Q: A tyrosine sits just before the second cysteine of a closely spaced pair in this target, a thioredoxin family protein from Flavobacteriales. What does a 94-residue minibinder need in order to fit around it?

The target sequence is MQTDKPKNTVIFIYTDWCNYCKAMENTTFKHKKIIDKLNNEYYFTMLNAEEKQDIKFCGKTFHFKPTGTNTGIQELAETLGNIDGRVSYPILVILNSKNEIIFQHSNFLNSSEMILILEKIYH

The starting binder is NRKEELLKDLKELIDKLEKLANGEDVDLDEIEEFAKELYKKWYPENKDPDLERLYKDAIMFINGARGNDEEPEEKKDVAKIIMEAFEKYYDKLQ

A model of the two together, with the target as the first chain:
Amino acid sequence: MQTDKPKNTVIFIYTDWCNYCKAMENTTFKHKKIIDKLNNEYYFTMLNAEEKQDIKFCGKTFHFKPTGTNTGIQELAETLGNIDGRVSYPILVILNSKNEIIFQHSNFLNSSEMILILEKIYH
Amino acid sequence: NRKEELLKDLKELIDKLEKLANGEDVDLDEIEEFAKELYKKWYPENKDPDLERLYKDAIMFINGARGNDEEPEEKKDVAKIIMEAFEKYYDKLQ
Repeated sequence: MQTDKPKNTVIFIYTDWCNYCKAMENTTFKHKKIIDKLNNEYYFTMLNAEEKQDIKFCGKTFHFKPTGTNTGIQELAETLGNIDGRVSYPILVILNSKNEIIFQHSNFLNSSEMILILEKIYH
Repeated sequence: NRKEELLKDLKELIDKLEKLANGEDVDLDEIEEFAKELYKKWYPENKDPDLERLYKDAIMFINGARGNDEEPEEKKDVAKIIMEAFEKYYDKLQ
């Protein structure tokens, strides 16, 4: 009997105005080893925290939640990215194959830190 | 006038960040102190959330640059992105 190992999911939560998110996209996520690991060992996706369209995830629909004039947060980003009562971008979330959160981190991660995380979380 | 004074202070911080982005040896304590004094002087004037965000980005970058010498080229790239964010703010004020 042969089975493929279930892949964990890496989600990068960002906004268009977040300078540290831009910095991470242009440094850490450009690193060849990280690109290779994300493409081969994980499911990888990016989530704009201010996405206005509904997102279906785990049989539930998540809506954009306005928080003021011209401001708001996508409920999925709030759900996955809330760390100790705060959503502070950028956020890296890793889900297992049952879509349970197994890792959360807010703020910048350089390439060396990301490689260590991806190596230790890999299953 | 106050606008010219703010622009002068911003330009000085931008120049310091540019040196970091170019890999020059600069005193990070001096840059941190300058950024803190700039924020303390100007944030109360209008409570601009863009200035608050830029300040926090700069302080976090300086603290990270001080603590870890891994990935020196990435540090320069991050410094450039932070510097350019301050440049965009500077240009908006003109």

A: That tyrosine, Y20, meets M60 and F61 from the binder's helix 3 and V78 from its helix 4. The binder loop between those helices reaches the target's N110 and S112. All structures and effects on binding discussed here come from computation, not experiment. Each candidate is compared with the reference, meaning the best design so far.

Q: What happens with M60W+E71L+V78Q? The binder's M60 lies against the target's Y20 and N107, E71 meets its N110 and S112, and V78 rests among its Y20, A23 and F108.

A: This candidate is predicted to bind far worse, with no reliable placement on the target. A bulky tryptophan, a lost hydrogen bond or a polar amide in a hydrophobic patch could each be responsible.

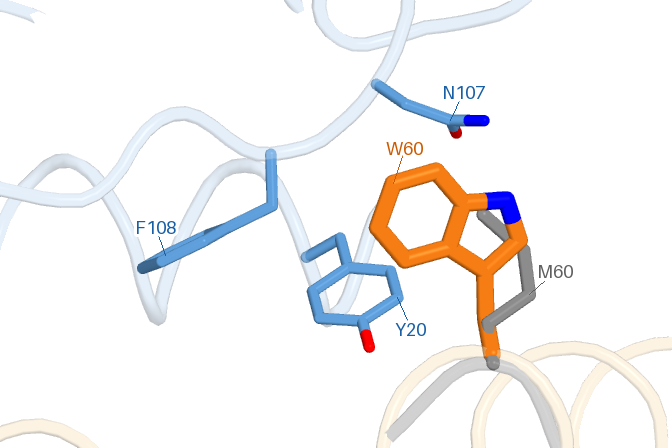
M60W is overlaid on the reference pose near target Y20, N107 and F108, with the old side chain gray, the new one orange and target residues blue. The close-ups each come from a single predicted structure, whose polar contacts are dashed; the text follows the consensus of the predictions, so the two can differ.

Q: And E71D alone? This loop glutamate touches the target's N110 and hydrogen-bonds to its S112.

A: The mutation is predicted to impair binding. D71 makes no lasting contact with the target. Aspartate has the same charge but is one methylene shorter, so reach probably matters here.

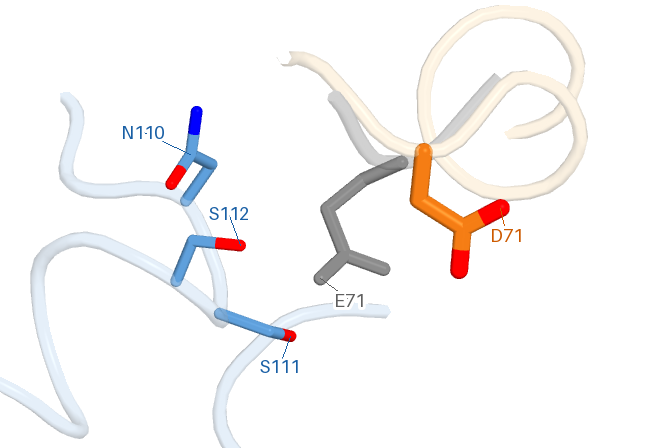
E71D is shown with target N110, S111 and S112.

Q: In helix 3, R53 leans on the target's W17. What does R53M do?

A: Predicted binding is essentially unchanged, and the starting design remains the reference. M53 also lies against that tryptophan, suggesting that the contact uses the long side chain more than its positive charge.

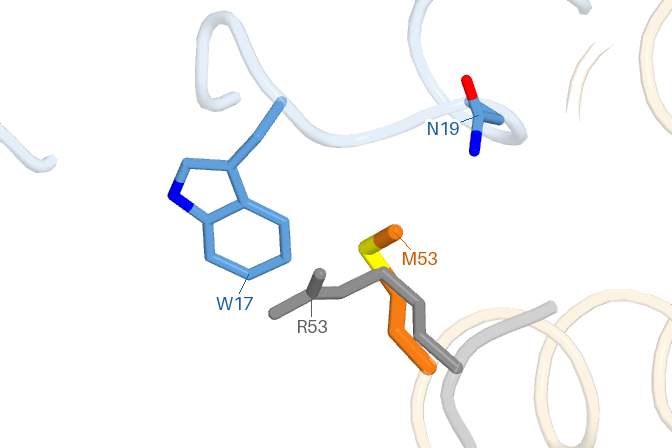
R53M appears beside target W17 and N19.

Q: How about E74Q+I82L in helix 4? E74 touches the target's T27 and hydrogen-bonds to the backbone and side chain of its S111, while I82 grazes its N19.

A: The pair is predicted to bind worse. Q74 keeps the same contacts, and L82 has no persistent partner. A neutral amide may suit the start of the target's helix at S111 less well than a carboxylate, but the two mutations cannot be separated.

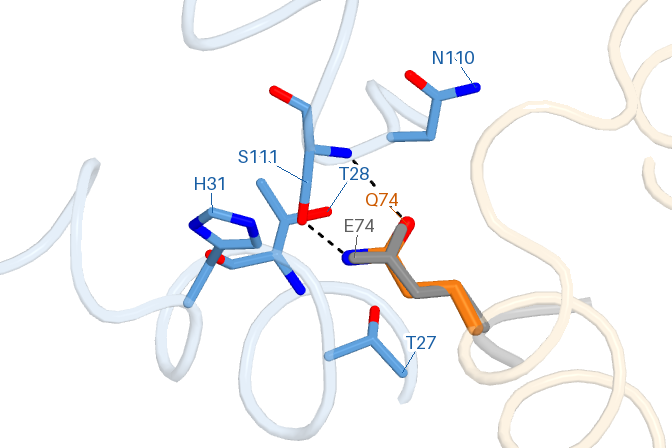
E74Q sits among target T27, T28, H31, N110 and S111.

Q: What of D57T+D77E+I81A? D57 in helix 3 hydrogen-bonds to the target's N19, while D77 and I81 in helix 4 touch its T27 and A23, respectively.

A: Together they are predicted to impair binding severely, and no dependable complex emerges. Threonine may miss the hydrogen bond, or alanine may leave a gap against the target's helix.

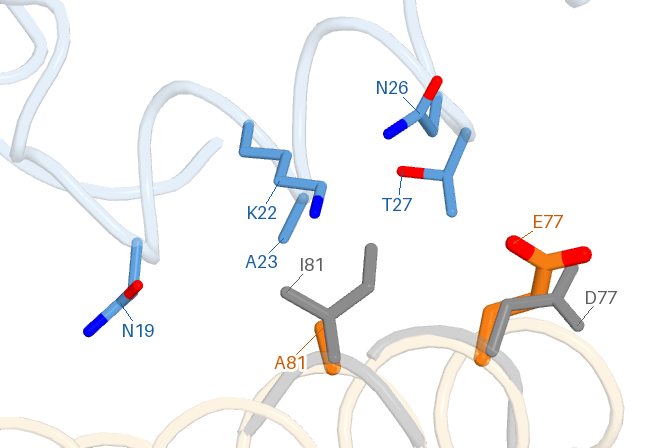
I81A and D77E are overlaid on the reference pose near target N19, K22, A23, N26 and T27.

Q: E70, in the binder's loop, only brushes the target's N110 and S112. How does E70F fare?

A: It is predicted to improve binding greatly and becomes the reference. F70 settles against the target's Y20 and F108, plausibly covering their aromatic surfaces with its own ring. The binder's D69 gains a backbone hydrogen bond to target N110, which E74 now touches too. Meanwhile I81 reaches target N19, and M60 loses target N107.

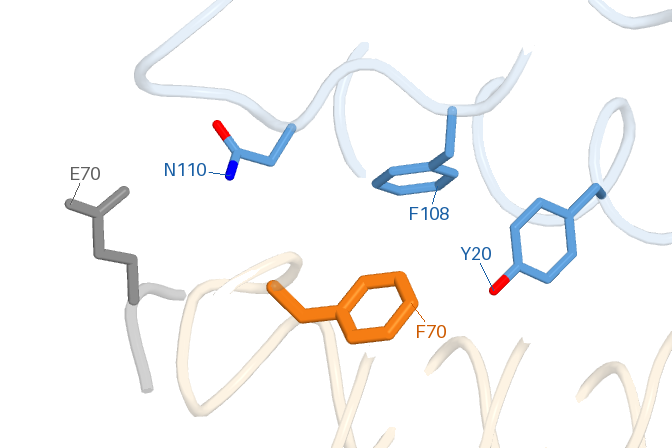
E70F is shown near target Y20, F108 and N110, with the old binder overlaid on the new pose.

Q: With F70 in place, what does D57Q+E74T do? D57 hydrogen-bonds to the target's N19, and E74 bonds to its S111 while touching its T27 and N110.

A: The prediction is much worse binding, without a trustworthy bound arrangement. Threonine may be too short to replace glutamate's hydrogen bonds, though the longer, neutral Q57 could also contribute.

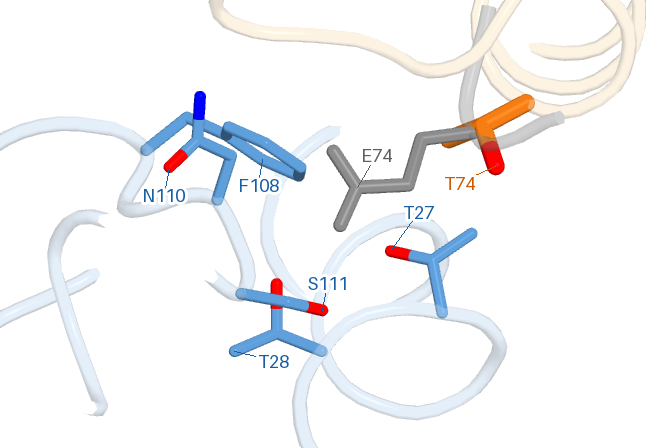
E74T appears with target T27, T28, F108, N110 and S111.

Q: The binder's M60 and I82 both rest on the target's Y20. What about M60N+I82K?

A: This candidate is predicted to bind far worse, and its position is uncertain. Both mutations replace hydrophobic neighbors of the tyrosine with polar groups, which are probably costly to bury.

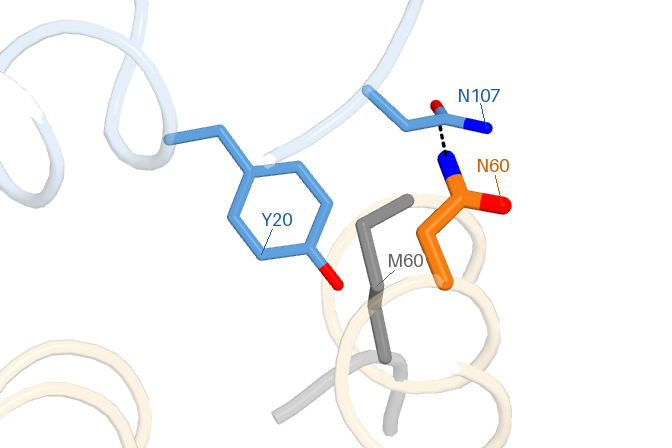
M60N is drawn beside target Y20 and N107.

Q: And D57W+F61M+K88E? D57 bonds to the target's N19, F61 meets its Y20 through packing and a backbone hydrogen bond, and K88 in helix 4 lies near its similarly charged K22.

A: The combination is predicted to impair binding heavily, leaving no convincing complex. Any relief of charge repulsion from E88 seems outweighed, perhaps by crowding from W57 or loss of the ring at position 61.

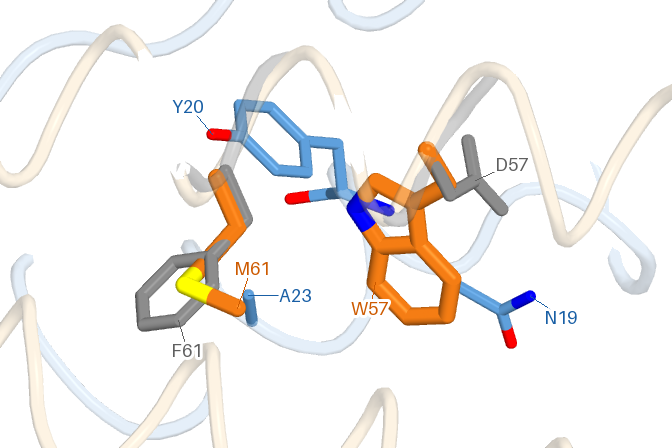
D57W and F61M are overlaid on the reference pose near target N19, Y20 and A23.

Q: What comes of D69A+D77E? The loop's D69 makes a backbone hydrogen bond to the target's N110, and D77 touches its T27.

A: This candidate is predicted to bind better, so both mutations carry forward. A69 keeps the bond, which needs no particular side chain, and E77 reaches target N26 as well as T27. The binder's D57 gains packing and a backbone hydrogen bond with target Y20, while I82 loses touch with that ring. Extra reach at 77 or less charge in the loop might explain the gain.

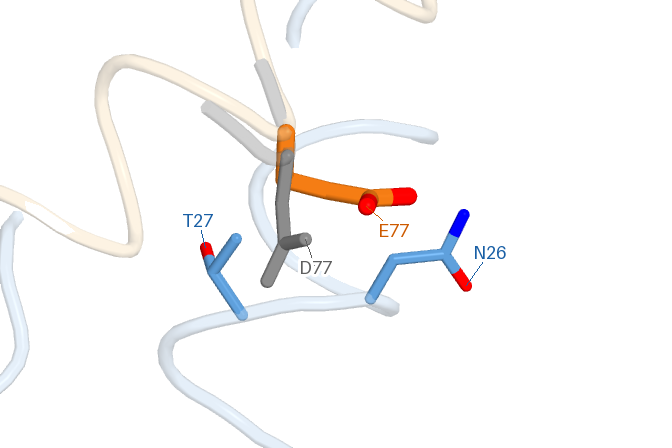
D77E is shown next to target N26 and T27.

Q: K80 in helix 4 has no regular partner on the target. What does K80E change?

A: It is predicted to impair binding sharply. E80 has no partner either, while E77 gains a hydrogen bond to target N26 and I82 returns to target Y20. These contacts do not explain the loss.

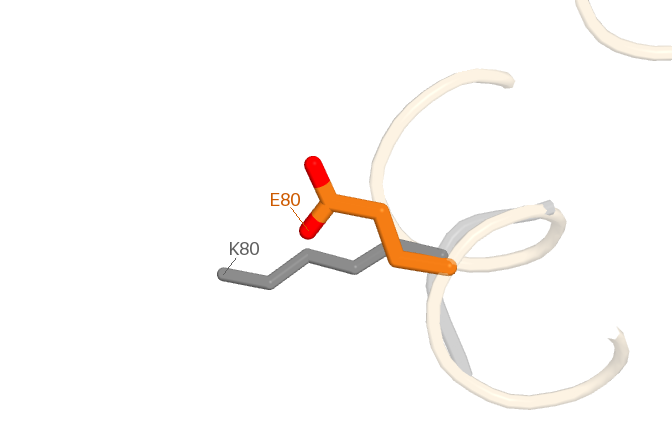
K80E is shown with no target residue near enough to draw.

Q: How does F70E+E77V+K80E compare? F70 lies on the target's Y20 and F108, E77 touches its N26 and T27, and K80 stays clear of it.

A: The set is predicted to improve binding and gives the new reference. V77 rests on target T27, E70 only skims target N110 and S112, and E80 remains out of contact. E71 now nestles against target N110 and S112, and M60 regains target N107. The backbone bonds of binder D57 and A69 disappear, as does E74's contact with target N110.

Valine may suit the threonine's methyl group, and it avoids placing another acid one helical turn from E80. That is only an inference, but the value of F70 and the cost of E80 appear to depend on their surroundings.

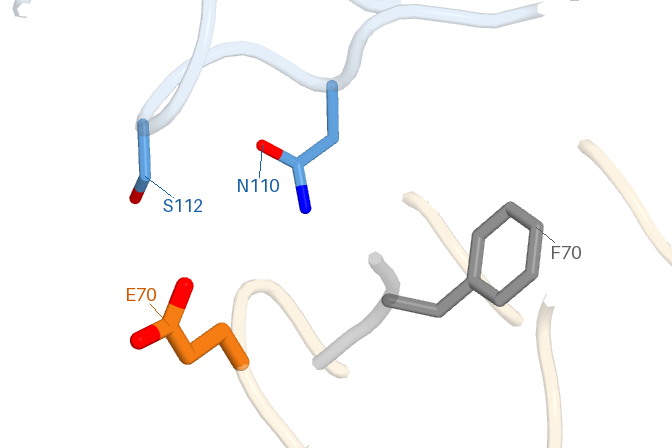
F70E is shown near target N110 and S112, with the old binder overlaid on the new pose.

Q: What about R53E+E71S+I81E? R53 touches the target's W17, E71 touches its N110 and hydrogen-bonds to its S112, and I81 lies across its K22, A23 and N26.

A: Much worse binding is predicted. E53 keeps the tryptophan contact, but S71 loses its hold, although E70 moves against target N110. E81 touches target A23 and hydrogen-bonds to N26, while the binder's V78 and I82 lose target A23 and N19, respectively. A short residue at 71 and a charge on helix 4's hydrophobic face are both plausible causes.

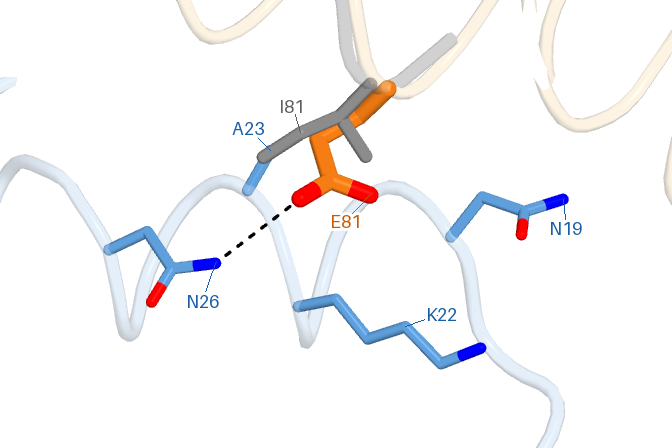
I81E appears among target N19, K22, A23 and N26.

Q: And E70R+I81F? E70 grazes the target's N110 and S112, and I81 covers its K22, A23 and N26.

A: This pair is predicted to bind far worse. R70 scarcely meets target N110, F81 keeps isoleucine's partners, and I82 loses target N19. The larger ring may hold helix 4 away, but such small contact changes hardly account for the drop, and the charge reversal could matter too.

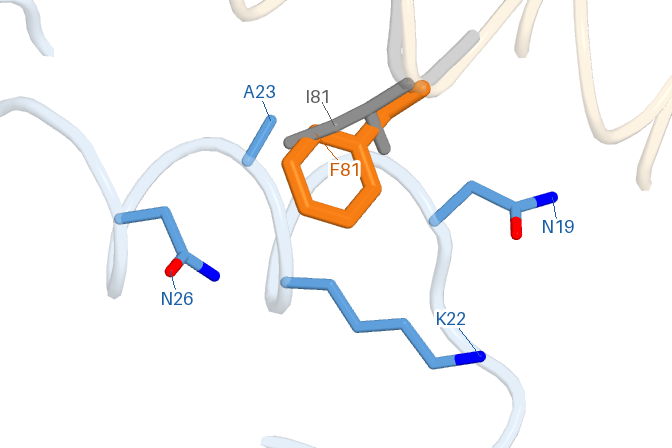
I81F is drawn with target N19, K22, A23 and N26.

Q: What does D57Y+M60K+E74R do? D57 meets the target's N19 and Y20, M60 its Y20 and N107, and E74 its T27 and S111.

A: It is predicted to impair binding drastically, and the binder finds no reliable position. Each mutation could contribute: tyrosine adds bulk, lysine brings charge to a hydrophobic contact, and arginine replaces a hydrogen-bond acceptor with a donor.

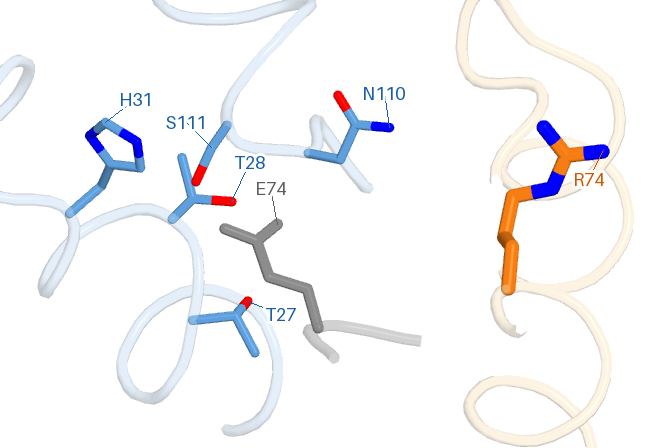
E74R is overlaid on the reference pose near target T27, T28, H31, N110 and S111.

Q: V77 rests on the target's T27. How does V77D, which restores the starting residue, turn out?

A: The candidate is predicted to bind much worse, with no well-defined complex. This single mutation shows that the predictions favor valine over aspartate in this reference. Aspartate probably gives up nonpolar contact and may also repel the binder's own E80, where the starting design has a lysine.

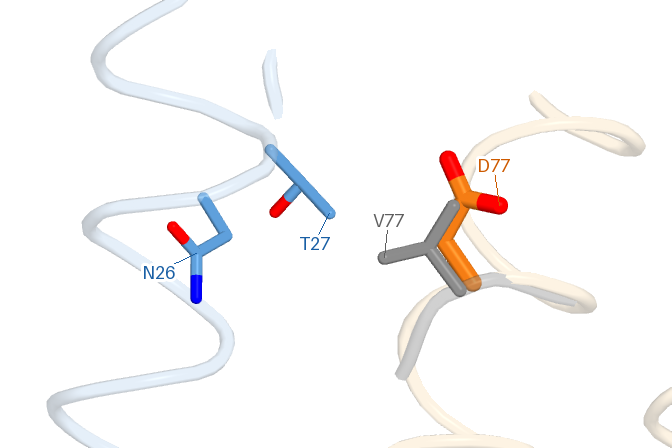
V77D sits beside target N26 and T27.

Q: In helix 3, what follows from R53G+D57A+M60F? R53 leans on the target's W17, D57 meets its N19 and Y20, and M60 touches its Y20 and N107.

A: These mutations are predicted to impair binding severely, and the binder's placement becomes uncertain. Glycine removes the side chain beside the tryptophan and may loosen the helix, alanine cannot make aspartate's hydrogen bond, and phenylalanine may fit less well than flexible methionine. Their individual shares are unknown.

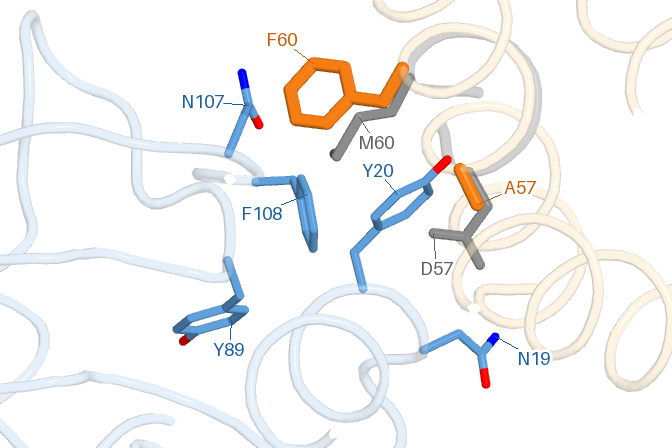
M60F and D57A are overlaid on the reference pose near target N19, Y20, Y89, N107 and F108.

Q: What about D57E? D57 hydrogen-bonds to the target's N19 and touches its Y20.

A: It is predicted to impair binding, so the reference stands. E57 touches both target residues and bonds to the backbone as well as the side chain of N19. The added contacts do not explain the result, though fitting a longer, more flexible side chain may carry a cost.

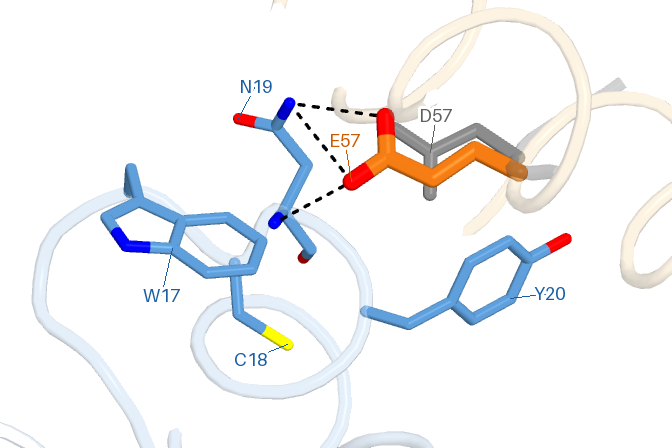
D57E is shown with target W17, C18, N19 and Y20.

Q: Which design comes out best overall?

A: The one carrying D69A+D77V+K80E relative to the start is predicted to bind far better than the starting binder, with a confidently modelled interface.

Its sequence is NRKEELLKDLKELIDKLEKLANGEDVDLDEIEEFAKELYKKWYPENKDPDLERLYKDAIMFINGARGNAEEPEEKKVVAEIIMEAFEKYYDKLQ

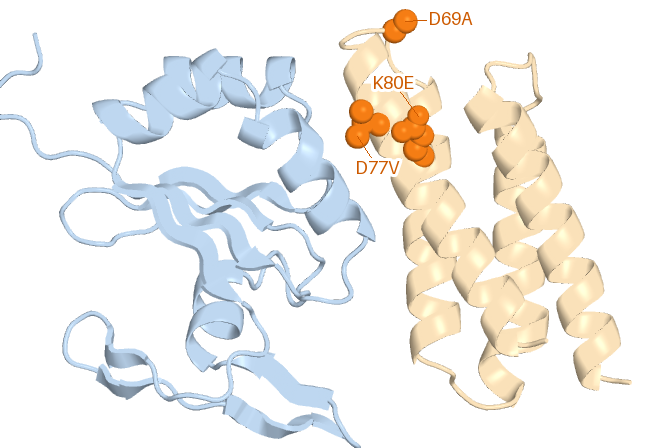
The whole final complex shows the target in pale blue and the binder in pale orange, with the side chains of D69A, D77V and K80E as orange spheres.

Q: What does this target want from a binder?

A: The predictions favor a hydrophobic core around the target's Y20, A23 and F108, supplied by the binder's M60, F61, V78, I81 and I82. Around it they favor acids of particular lengths: aspartate at 57 for target N19, glutamate at 71 for target S112 and, on less direct evidence, glutamate at 74 for target S111. Binder position 53 accepts arginine or methionine against target W17.

Other preferences depend on context. Valine at 77 suits target T27 when the binder carries E80, and phenylalanine at 70 is strongly favored in the starting design, although the best design does without it. The predictions argue against shortening E71, lengthening D57 or pairing acids at 77 and 80. They also disfavor polar or bulkier replacements in the core, though that evidence comes only from combined mutations.